# An antibody Fv against a Caudoviricetes tail assembly chaperone

The target was a tail assembly chaperone from Caudoviricetes: MKITKVSALSGKTNEMDLDITEDRLLAWQNAADDDPNRFVQHAFPDLTDDEREFLITGVTQEEWDATFPPEEEDMDEADWVGR

The starting Fv, with heavy (HC) and light (LC) chains each numbered sequentially, was: VH: EVQLVQSGAEVKKPGASVKVSCKASGYPISLRAMYWVRQAPGQGLEWIGEISPLQDLKNFNEKFKSRATLTVDTSTSTAYLELSSLRSEDTAVYYCARLAFNFYWGQGTLVTVSS VL: DIQMTQSPSSLSASVGDRVTITCKASQNIYNTLAWFQQKPGKAPKGLIRSVSTLDSGVPSRFSGSGSGTDFTLTISSLQPEDFATYYCQQSYGLYMTFGQGTKVEIK

Predicted starting complex, target first:
Amino acid sequence: MKITKVSALSGKTNEMDLDITEDRLLAWQNAADDDPNRFVQHAFPDLTDDEREFLITGVTQEEWDATFPPEEEDMDEADWVGR
Amino acid sequence: EVQLVQSGAEVKKPGASVKVSCKASGYPISLRAMYWVRQAPGQGLEWIGEISPLQDLKNFNEKFKSRATLTVDTSTSTAYLELSSLRSEDTAVYYCARLAFNFYWGQGTLVTVSS
Amino acid sequence: DIQMTQSPSSLSASVGDRVTITCKASQNIYNTLAWFQQKPGKAPKGLIRSVSTLDSGVPSRFSGSGSGTDFTLTISSLQPEDFATYYCQQSYGLYMTFGQGTKVEIK
Repeated sequence: MKITKVSALSGKTNEMDLDITEDRLLAWQNAADDDPNRFVQHAFPDLTDDEREFLITGVTQEEWDATFPPEEEDMDEADWVGR
Repeated sequence: EVQLVQSGAEVKKPGASVKVSCKASGYPISLRAMYWVRQAPGQGLEWIGEISPLQDLKNFNEKFKSRATLTVDTSTSTAYLELSSLRSEDTAVYYCARLAFNFYWGQGTLVTVSS
Repeated sequence: DIQMTQSPSSLSASVGDRVTITCKASQNIYNTLAWFQQKPGKAPKGLIRSVSTLDSGVPSRFSGSGSGTDFTLTISSLQPEDFATYYCQQSYGLYMTFGQGTKVEIK
């Protein structure tokens, strides 16, 4: 389903298409403080770390790269030293 | 630029504790989960645990749960791993890491436990 | 605990060879798989997130594939700087585990 969330980093509304059901999303959002399902890792064990991060922060890969540009690595340098 | 810079090497006796620091720069440390991994000499990588400030979560490999403490000090942008009741098999390089959107690893902290 | 088994444990190859390393999970881990490179005396370096997404700055000769339980890292044309140990890692659910590593030696 498409999920929209306000980014904790930029305040802009971001969107991601996640392979989750509305029922799973609501169960996570409504989990009690003593319910392990309140943790994104427990509620969505099948989502990647990037997808879980979006559910928590509203940040996307594109926004992350724009805000915190990767180290400038020459393609030749990356080939030779692995950085 | 995002960087994780760890504290220096430590030598400890069995039964002592060690506290390894990991200073994050280039991003808000509270924004993202921090992972801790170790590598004994000549061995593979072993996950210790994670701390996620936004979820108020500390999650551990069961092997370490009784001995490991994870904290984050947002005022200094520093994460800490404390490991107590050290034994010689705890001799390893300890790493902090950020594992979402890009991979960033600290340079590692050698902890040597010897009598 | 989810066991991650890499094959082979080590290999020797020539510059320019196509190298394939496999990683097998003891249960379905969906797409929660990453690949890391580690050179002696260095911290691990991220290669691939989410099965097939290259990490920033990683050369395009690296690729990942697979799903479910069977995953592959491929180096299309091995370079001298690719001499390293490679690890797969799963992040399904609450616990993270690594494969035992594959050492790649350049002939």

All structures and binding effects here came from calculation, and none from experiment.

## The HC loops facing target Gln41 and Trp64

The first mutant, with serine in place of HC Gln55 and threonine in place of HC Tyr104, was predicted to bind worse than its parent, the starting design. Gln55 had lain against target Phe39, Val40 and Ile56, hydrogen bonding to Gln41 and the Val40 backbone. Serine, probably too short, kept none of this, and the Fv shifted. Tyr104 had only grazed target Trp64, making position 55 the likelier culprit.

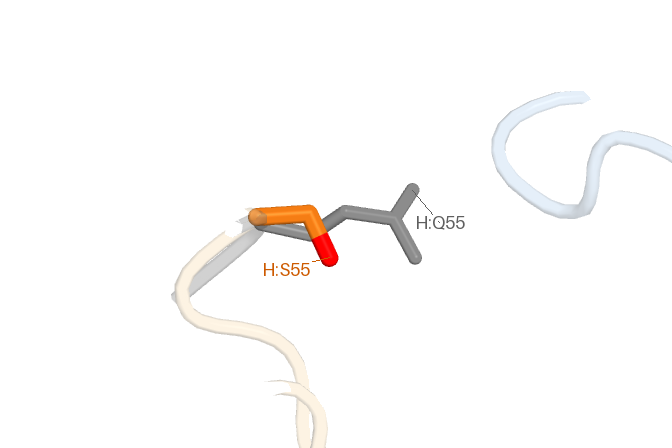
Serine in place of HC Gln55, with the old binder overlaid on the new pose; close-ups show old side chains gray, new ones orange and target residues blue, though none was near enough to draw here. The close-ups each come from a single predicted structure, whose polar contacts are dashed; the discussion ignores those that don't recur across predictions.

Isoleucine in place of HC Tyr27, with leucine in place of HC Arg32, left predicted affinity about the same, and the parent was kept. Isoleucine preserved the packing on target Trp64 and Phe68, while leucine gave up arginine's contacts with Glu53 and Trp64. As the pose moved, HC Leu31 reached target Ala8 and Leu9, perhaps offsetting the loss.

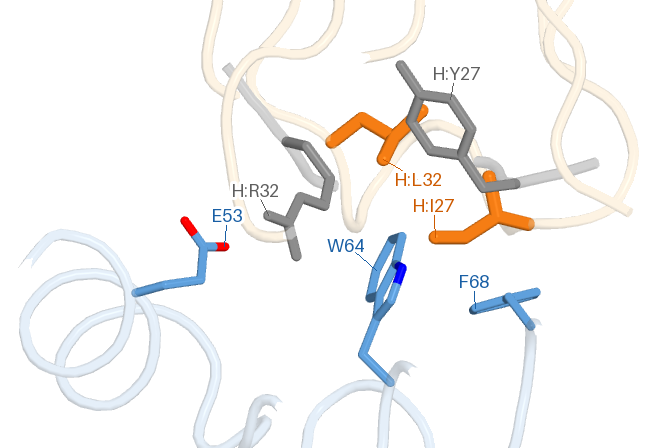
Isoleucine in place of HC Tyr27 and leucine in place of HC Arg32, with target Glu53, Trp64 and Phe68.

The modelled interface deteriorated with threonine in place of HC Gly26, valine in place of HC Tyr27, leucine in place of HC Glu50 and serine in place of LC Leu94. Positions 26 and 27 kept their contacts, and the main changes centred on target Gln41. Leucine could not replace Glu50's hydrogen bond to it, HC Gln55 let go too, and Ser94 met Phe39 instead of Gln41 and His42.

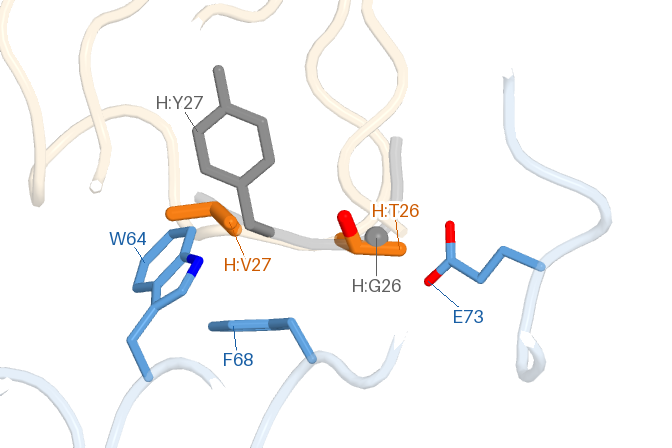
Valine in place of HC Tyr27 and threonine in place of HC Gly26, with target Trp64, Phe68 and Glu73.

## The LC loops and the surrounding rim

Asparagine in place of LC Tyr30 and aspartate in place of LC Thr32 were together expected to reduce affinity. Asn30 traded packing on target Asp46 for a hydrogen bond to the Pro45 backbone. Asp32, where threonine had made only glancing contacts, formed a salt bridge with target Arg52 but also approached the like charge of Asp49. The pose shifted, costing HC hydrogen bonds to target Val40 and Gln41, so the acid could not be judged alone.

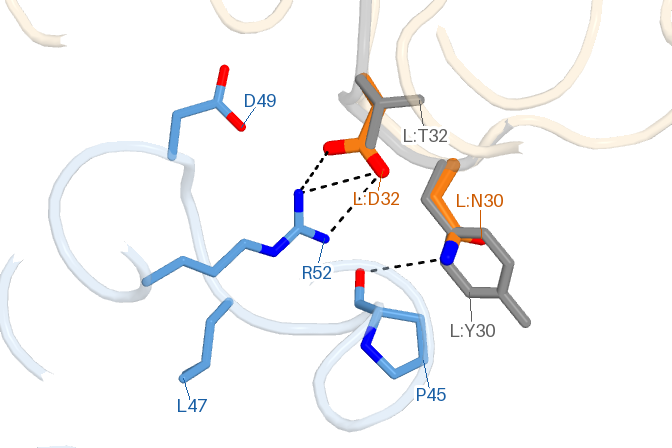
Aspartate in place of LC Thr32 and asparagine in place of LC Tyr30, with the old binder overlaid and target Pro45, Leu47, Asp49 and Arg52.

A mutant with glutamate in place of HC Asp56, tryptophan in place of HC Phe101, glutamate in place of LC Ser56 and threonine in place of LC Gly93 ranked worse. Tryptophan covered the same target surface as phenylalanine, from Asp50 to Trp64, but the backbone hydrogen bond to Gln61 disappeared. Thr93 lost glycine's main-chain bond to target Pro45. Of the glutamates, the LC one still rested on target Pro70 and the HC one made no lasting contact.

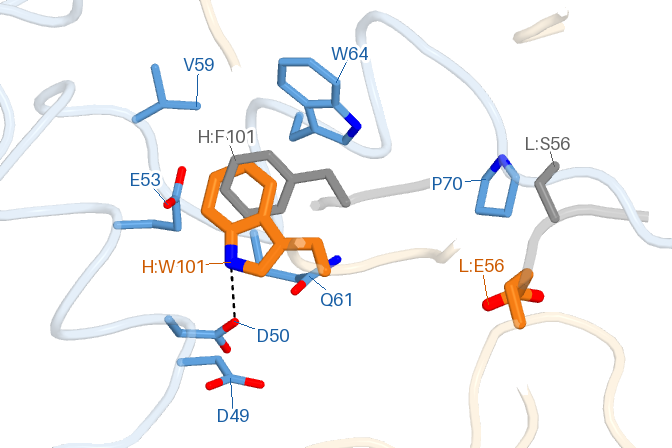
Tryptophan in place of HC Phe101 and glutamate in place of LC Ser56, with target residues including Asp50, Glu53, Gln61, Trp64 and Pro70.

Predicted affinity was lower with arginine in place of HC Gly26, lysine in place of HC Arg32, threonine in place of HC Leu57 and aspartate in place of HC Tyr104. Arg26 gained packing on target Phe68, but Lys32 kept only Trp64 and lost Glu53, and Asp104 found no partner. The smaller, more polar Thr57 no longer covered target Phe39, a plausible cost at an aromatic surface.

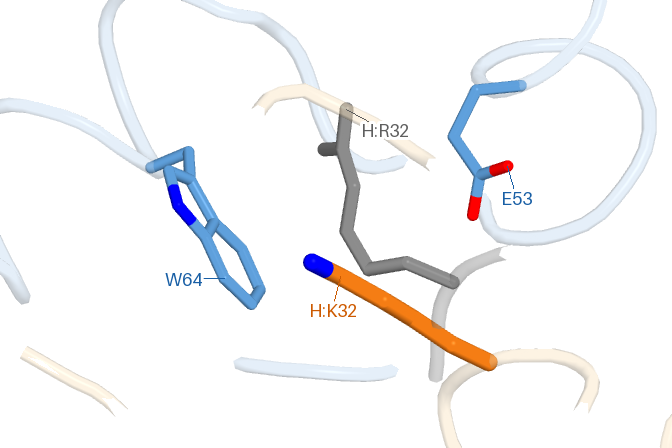
Lysine in place of HC Arg32, with target Glu53 and Trp64.

With phenylalanine in place of HC Pro28 and glutamine in place of LC Gly93, the Fv was predicted to bind worse. Neither new side chain held on to the target. Proline had merely brushed target Phe68, so the clearer loss was glycine's backbone bond to Pro45. Glycine allows main-chain angles that other residues resist, which may have mattered in this pose.

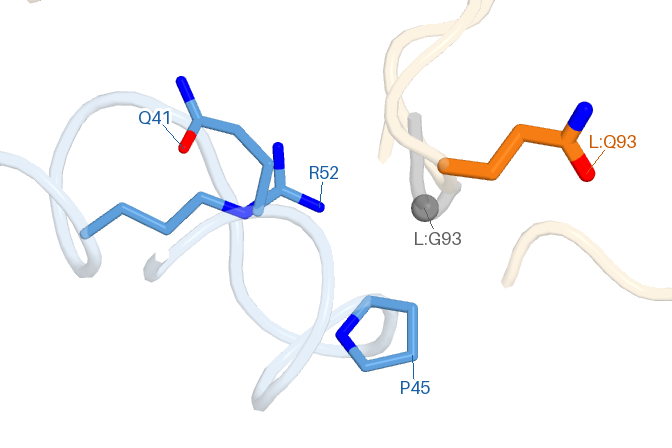
Glutamine in place of LC Gly93, with target Gln41, Pro45 and Arg52.

Asparagine in place of LC Ser50, paired with isoleucine in place of LC Gly93, ranked worse. Asparagine kept serine's contact with target Thr48 and added packing and a hydrogen bond to the backbone at Asp49. Isoleucine, however, forfeited the bond to target Pro45, and in the shifted pose HC Gln55 lost its bond to Gln41. These losses apparently outweighed the gain.

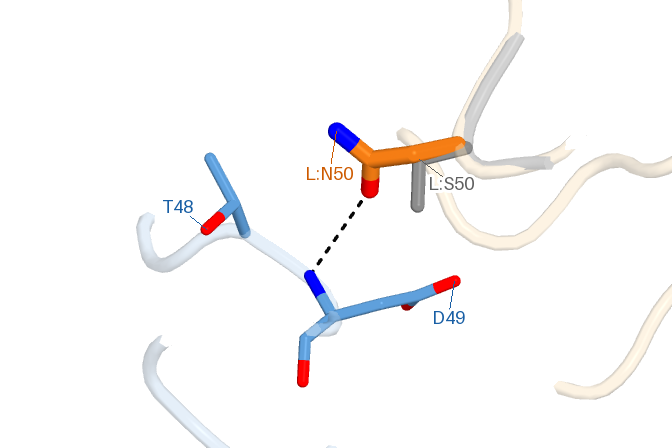
Asparagine in place of LC Ser50, with the old binder overlaid and target Thr48 and Asp49.

## CDR-H2 and its neighbours

Glutamate in place of HC Gln55 and lysine in place of LC Asn31 left the modelled interface about as good, so the starting design remained the parent. Unlike serine, glutamate had glutamine's reach, keeping the packing on target Val40 and Ile56 and the bond to the Val40 backbone. It lost target Phe39 and Gln41, but its own backbone bonded to Arg38. Lys31, like asparagine, only skimmed target Thr48.

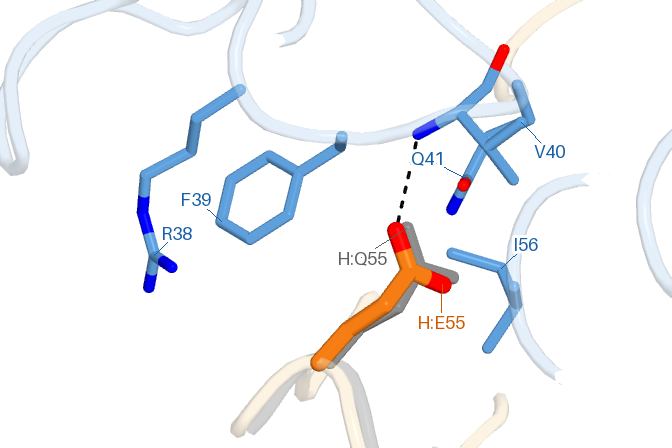
Glutamate in place of HC Gln55, with target Arg38, Phe39, Val40, Gln41 and Ile56.

Arginine in place of HC Ser30, with asparagine in place of HC Ala100, was predicted to bind better, and this mutant became the parent. Serine had made no stable contact, whereas the long arginine hydrogen bonded to the backbone of target Ala8. Asn100 gave up alanine's packing on target Asp49 and just grazed Glu53. The Fv resettled, with HC Leu31 leaving target Thr57 for Ala8, Leu9 and Trp64. Leu31 had reached Ala8 and Leu9 in poorer mutants too, so the arginine's bond was the more distinctive gain, though it was never tested alone.

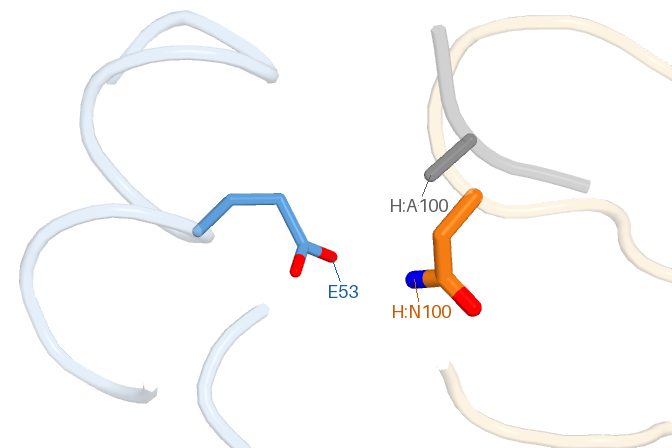
Asparagine in place of HC Ala100, with the old binder overlaid and target Glu53.

The modelled interface improved with phenylalanine in place of HC Leu54 and arginine in place of HC Lys58, and both were carried forward. The ring kept leucine's packing on target Ile56 and Thr57 and extended to Ala8, which HC Leu31 released. Arg58 stayed at the fringe of target Phe39, as lysine had. A broader nonpolar surface at position 54 therefore seemed the better explanation.

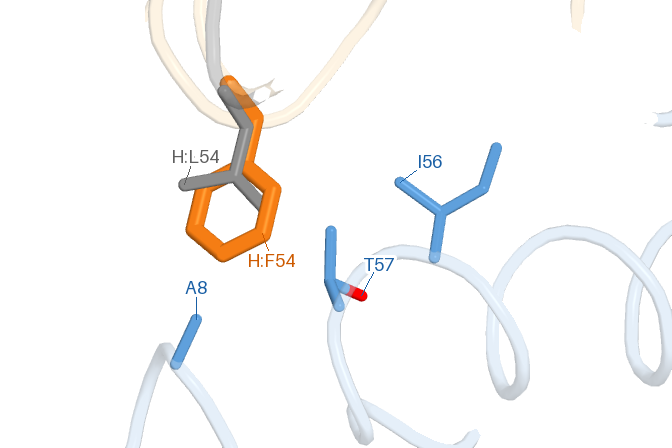
Phenylalanine in place of HC Leu54, with target Ala8, Ile56 and Thr57.

## CDR-H3, the acidic helix and the flanking loops

Alanine in place of HC Leu31, histidine in place of HC Phe101, arginine in place of LC Tyr30 and isoleucine in place of LC Leu94 ranked far worse. The complex could not be placed reliably, leaving no new contacts to interpret. In the parent, Leu31 had covered target Leu9 and Trp64; Phe101, target Asp49, Asp50, Glu53 and Gln61; Tyr30, target Pro45; and Leu94, target Pro36 and Phe39. Disturbing all these supports together may have been too much.

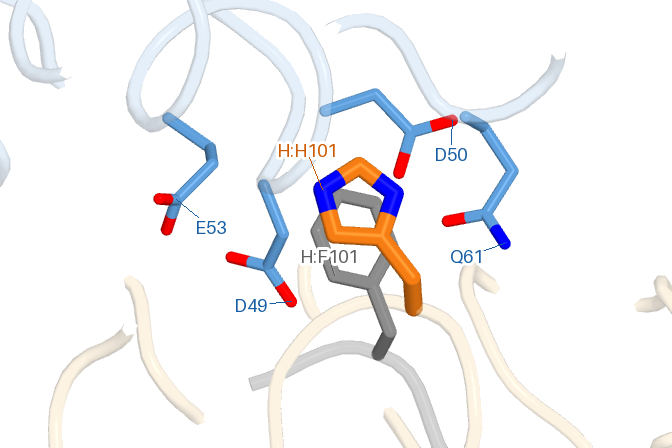
Histidine in place of HC Phe101, with target Asp49, Asp50, Glu53 and Gln61.

Tyrosine in place of HC Leu99, proline in place of HC Phe101, glutamate in place of LC Thr32 and isoleucine in place of LC Val51 were expected to enhance affinity, and all entered the parent. Proline left phenylalanine's largely acidic surroundings to pack on target Trp64, a natural partner for its ring, and HC Asn100 settled against Asp49. Glu32 formed a salt bridge with target Arg52, which LC Asn31 released, although it also sat near Asp49. Aspartate had made the same pairings in a poorer mutant, so the bridge alone did not explain the gain. Positions 99 and 51 had no lasting target contact before or after.

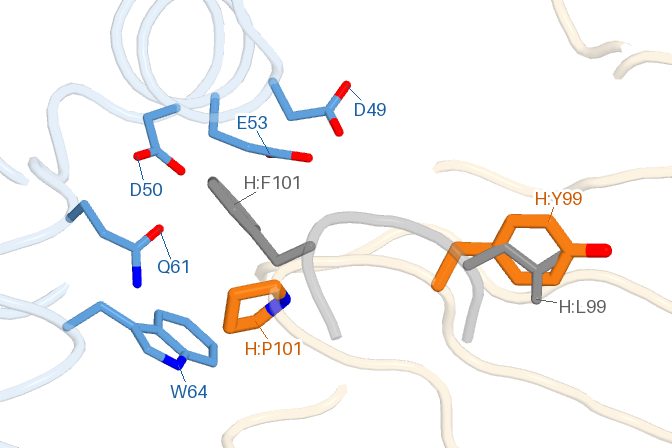
Proline in place of HC Phe101 and tyrosine in place of HC Leu99, with target Asp49, Asp50, Glu53, Gln61 and Trp64.

Predicted affinity was far lower with tyrosine in place of HC Leu57 and glutamine in place of HC Asn100. Leucine had fitted against target Asp33, Arg38 and Phe39, whereas the rigid ring kept only Phe39. Glutamine stayed on target Asp49 and even added a hydrogen bond. A poorer fit at 57 was plausible, but the contacts hardly accounted for so large a drop.

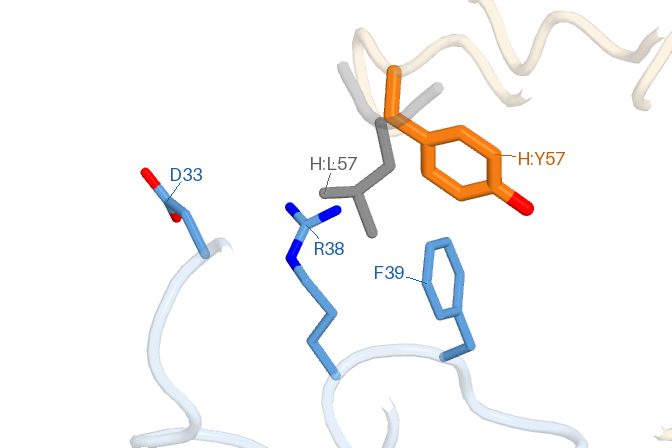
Tyrosine in place of HC Leu57, with target Asp33, Arg38 and Phe39.

Leucine in place of HC Tyr27 and isoleucine in place of HC Phe54 ranked far worse. Leu27 lost target Trp64, Ile54 retained Ile56 but not Ala8 or Thr57, and the Fv adopted a different pose. The rings may have braced opposite sides of the site, although the starting design had tolerated isoleucine at 27.

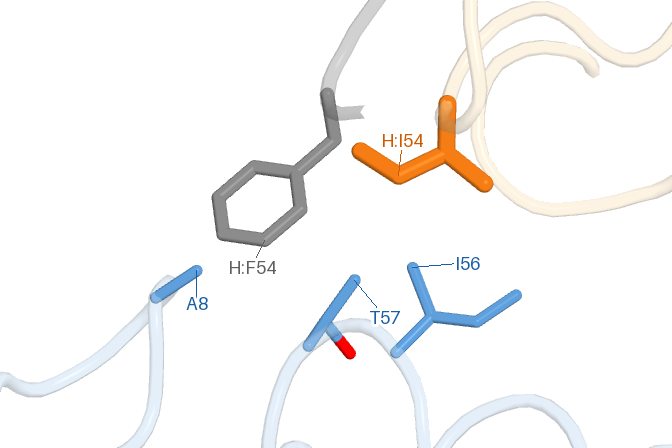
Isoleucine in place of HC Phe54, with target Ala8, Ile56 and Thr57.

Lysine in place of HC Arg32, with aspartate in place of LC Gly93, left predicted binding essentially unchanged and was not adopted. This time lysine reproduced both arginine's salt bridge to target Glu53 and its packing on Trp64. Asp93 made no stable contact, but glycine in this parent had already lost its bond to target Pro45, probably leaving little to forfeit.

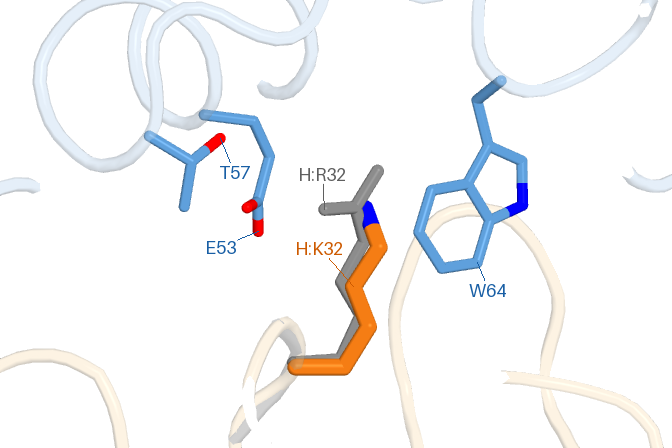
Lysine in place of HC Arg32, with target Glu53, Thr57 and Trp64.

The modelled interface deteriorated sharply with tryptophan in place of HC Arg32 and histidine in place of HC Asn100. Tryptophan exchanged the salt bridge with target Glu53 for a neutral hydrogen bond, and Trp64 packing for Phe68. Histidine spread beyond target Asp49 to Glu53 and Trp64. The added bulk may have displaced the Fv, as HC Leu31, HC Leu57 and LC Tyr92 lost target Trp64, Asp33 and Pro45, respectively.

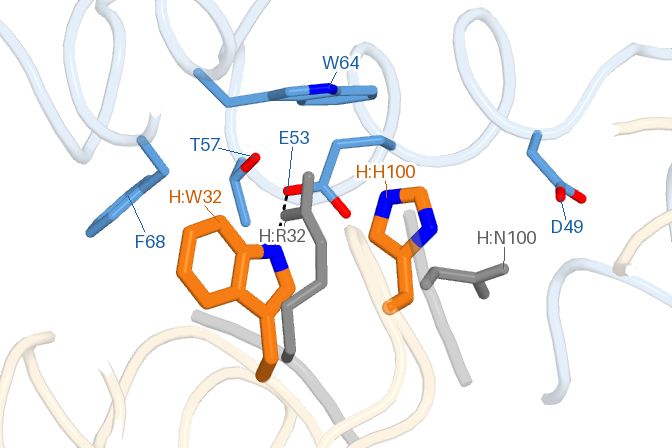
Tryptophan in place of HC Arg32 and histidine in place of HC Asn100, with target Asp49, Glu53, Thr57, Trp64 and Phe68.

A mutant with leucine in place of HC Tyr27 and tryptophan in place of HC Asn100 was predicted to bind far worse. Leu27 still reached target Trp64. Trp100 extended from target Asp49 across Glu53, Val59, Thr60, Gln61 and Trp64 and hydrogen bonded to Asp50, but HC Leu31 again lost Trp64 and HC Leu57 lost Asp33. Every enlargement of Asn100 had accompanied a steep predicted decline, suggesting limited room, though each came with another mutation.

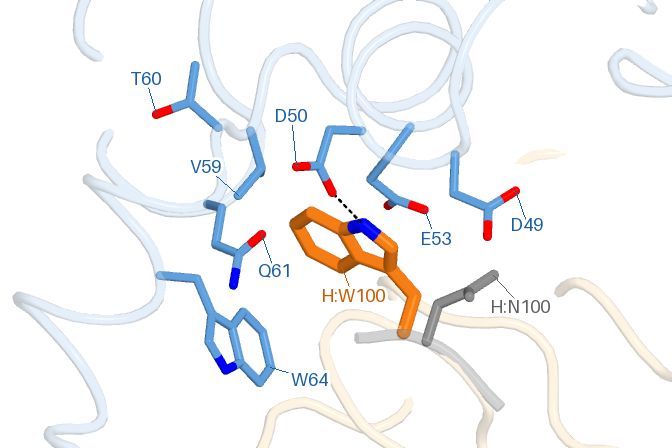
Tryptophan in place of HC Asn100, with target Asp49, Asp50, Glu53, Val59, Thr60, Gln61 and Trp64.

## The interface as a whole

The best design carried HC Arg30, Phe54, Arg58, Tyr99, Asn100 and Pro101 with LC Glu32 and Ile51. It had a confidently modelled interface and was predicted to bind far better than the start.

Its sequence was: VH: EVQLVQSGAEVKKPGASVKVSCKASGYPIRLRAMYWVRQAPGQGLEWIGEISPFQDLRNFNEKFKSRATLTVDTSTSTAYLELSSLRSEDTAVYYCARYNPNFYWGQGTLVTVSS VL: DIQMTQSPSSLSASVGDRVTITCKASQNIYNELAWFQQKPGKAPKGLIRSISTLDSGVPSRFSGSGSGTDFTLTISSLQPEDFATYYCQQSYGLYMTFGQGTKVEIK

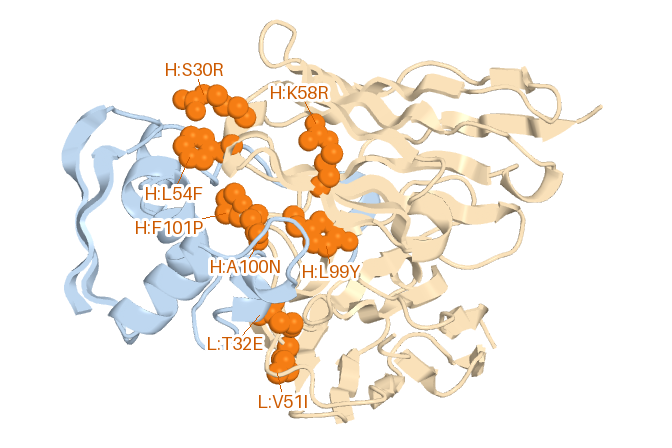
The whole final complex, with the target pale blue, the binder pale orange and side chains that differ from the start as orange spheres.

The predictions favored nonpolar packing at several sites. Target Trp64 was enclosed by HC Tyr27, Leu31, Arg32 and Pro101. The Ala8, Ile56 and Thr57 patch suited an aromatic ring at HC 54, with the long HC Arg30 bonding to the Ala8 backbone. Target Phe39 took leucines at HC 57 and LC 94, and Pro45 took tyrosines at LC 30 and 92. LC framework residues Leu47, Pro59 and Phe62 also lay against target Trp80, a contact no mutation probed.

Along the charged helix, the favored arrangement put arginine or lysine at HC 32 for target Glu53, glutamate at LC 32 for Arg52, and LC Arg49 and a compact HC Asn100 against Asp49. The models argued against enlarging HC 100, shortening HC 55, replacing the leucine at HC 57 or the rings at HC 27 and 54, and removing LC Gly93 while its backbone bonded to the target. Since mutations always came in groups, these preferences remained inferences. Extra contacts at one residue were often a poor predicted bargain when established ones elsewhere came loose.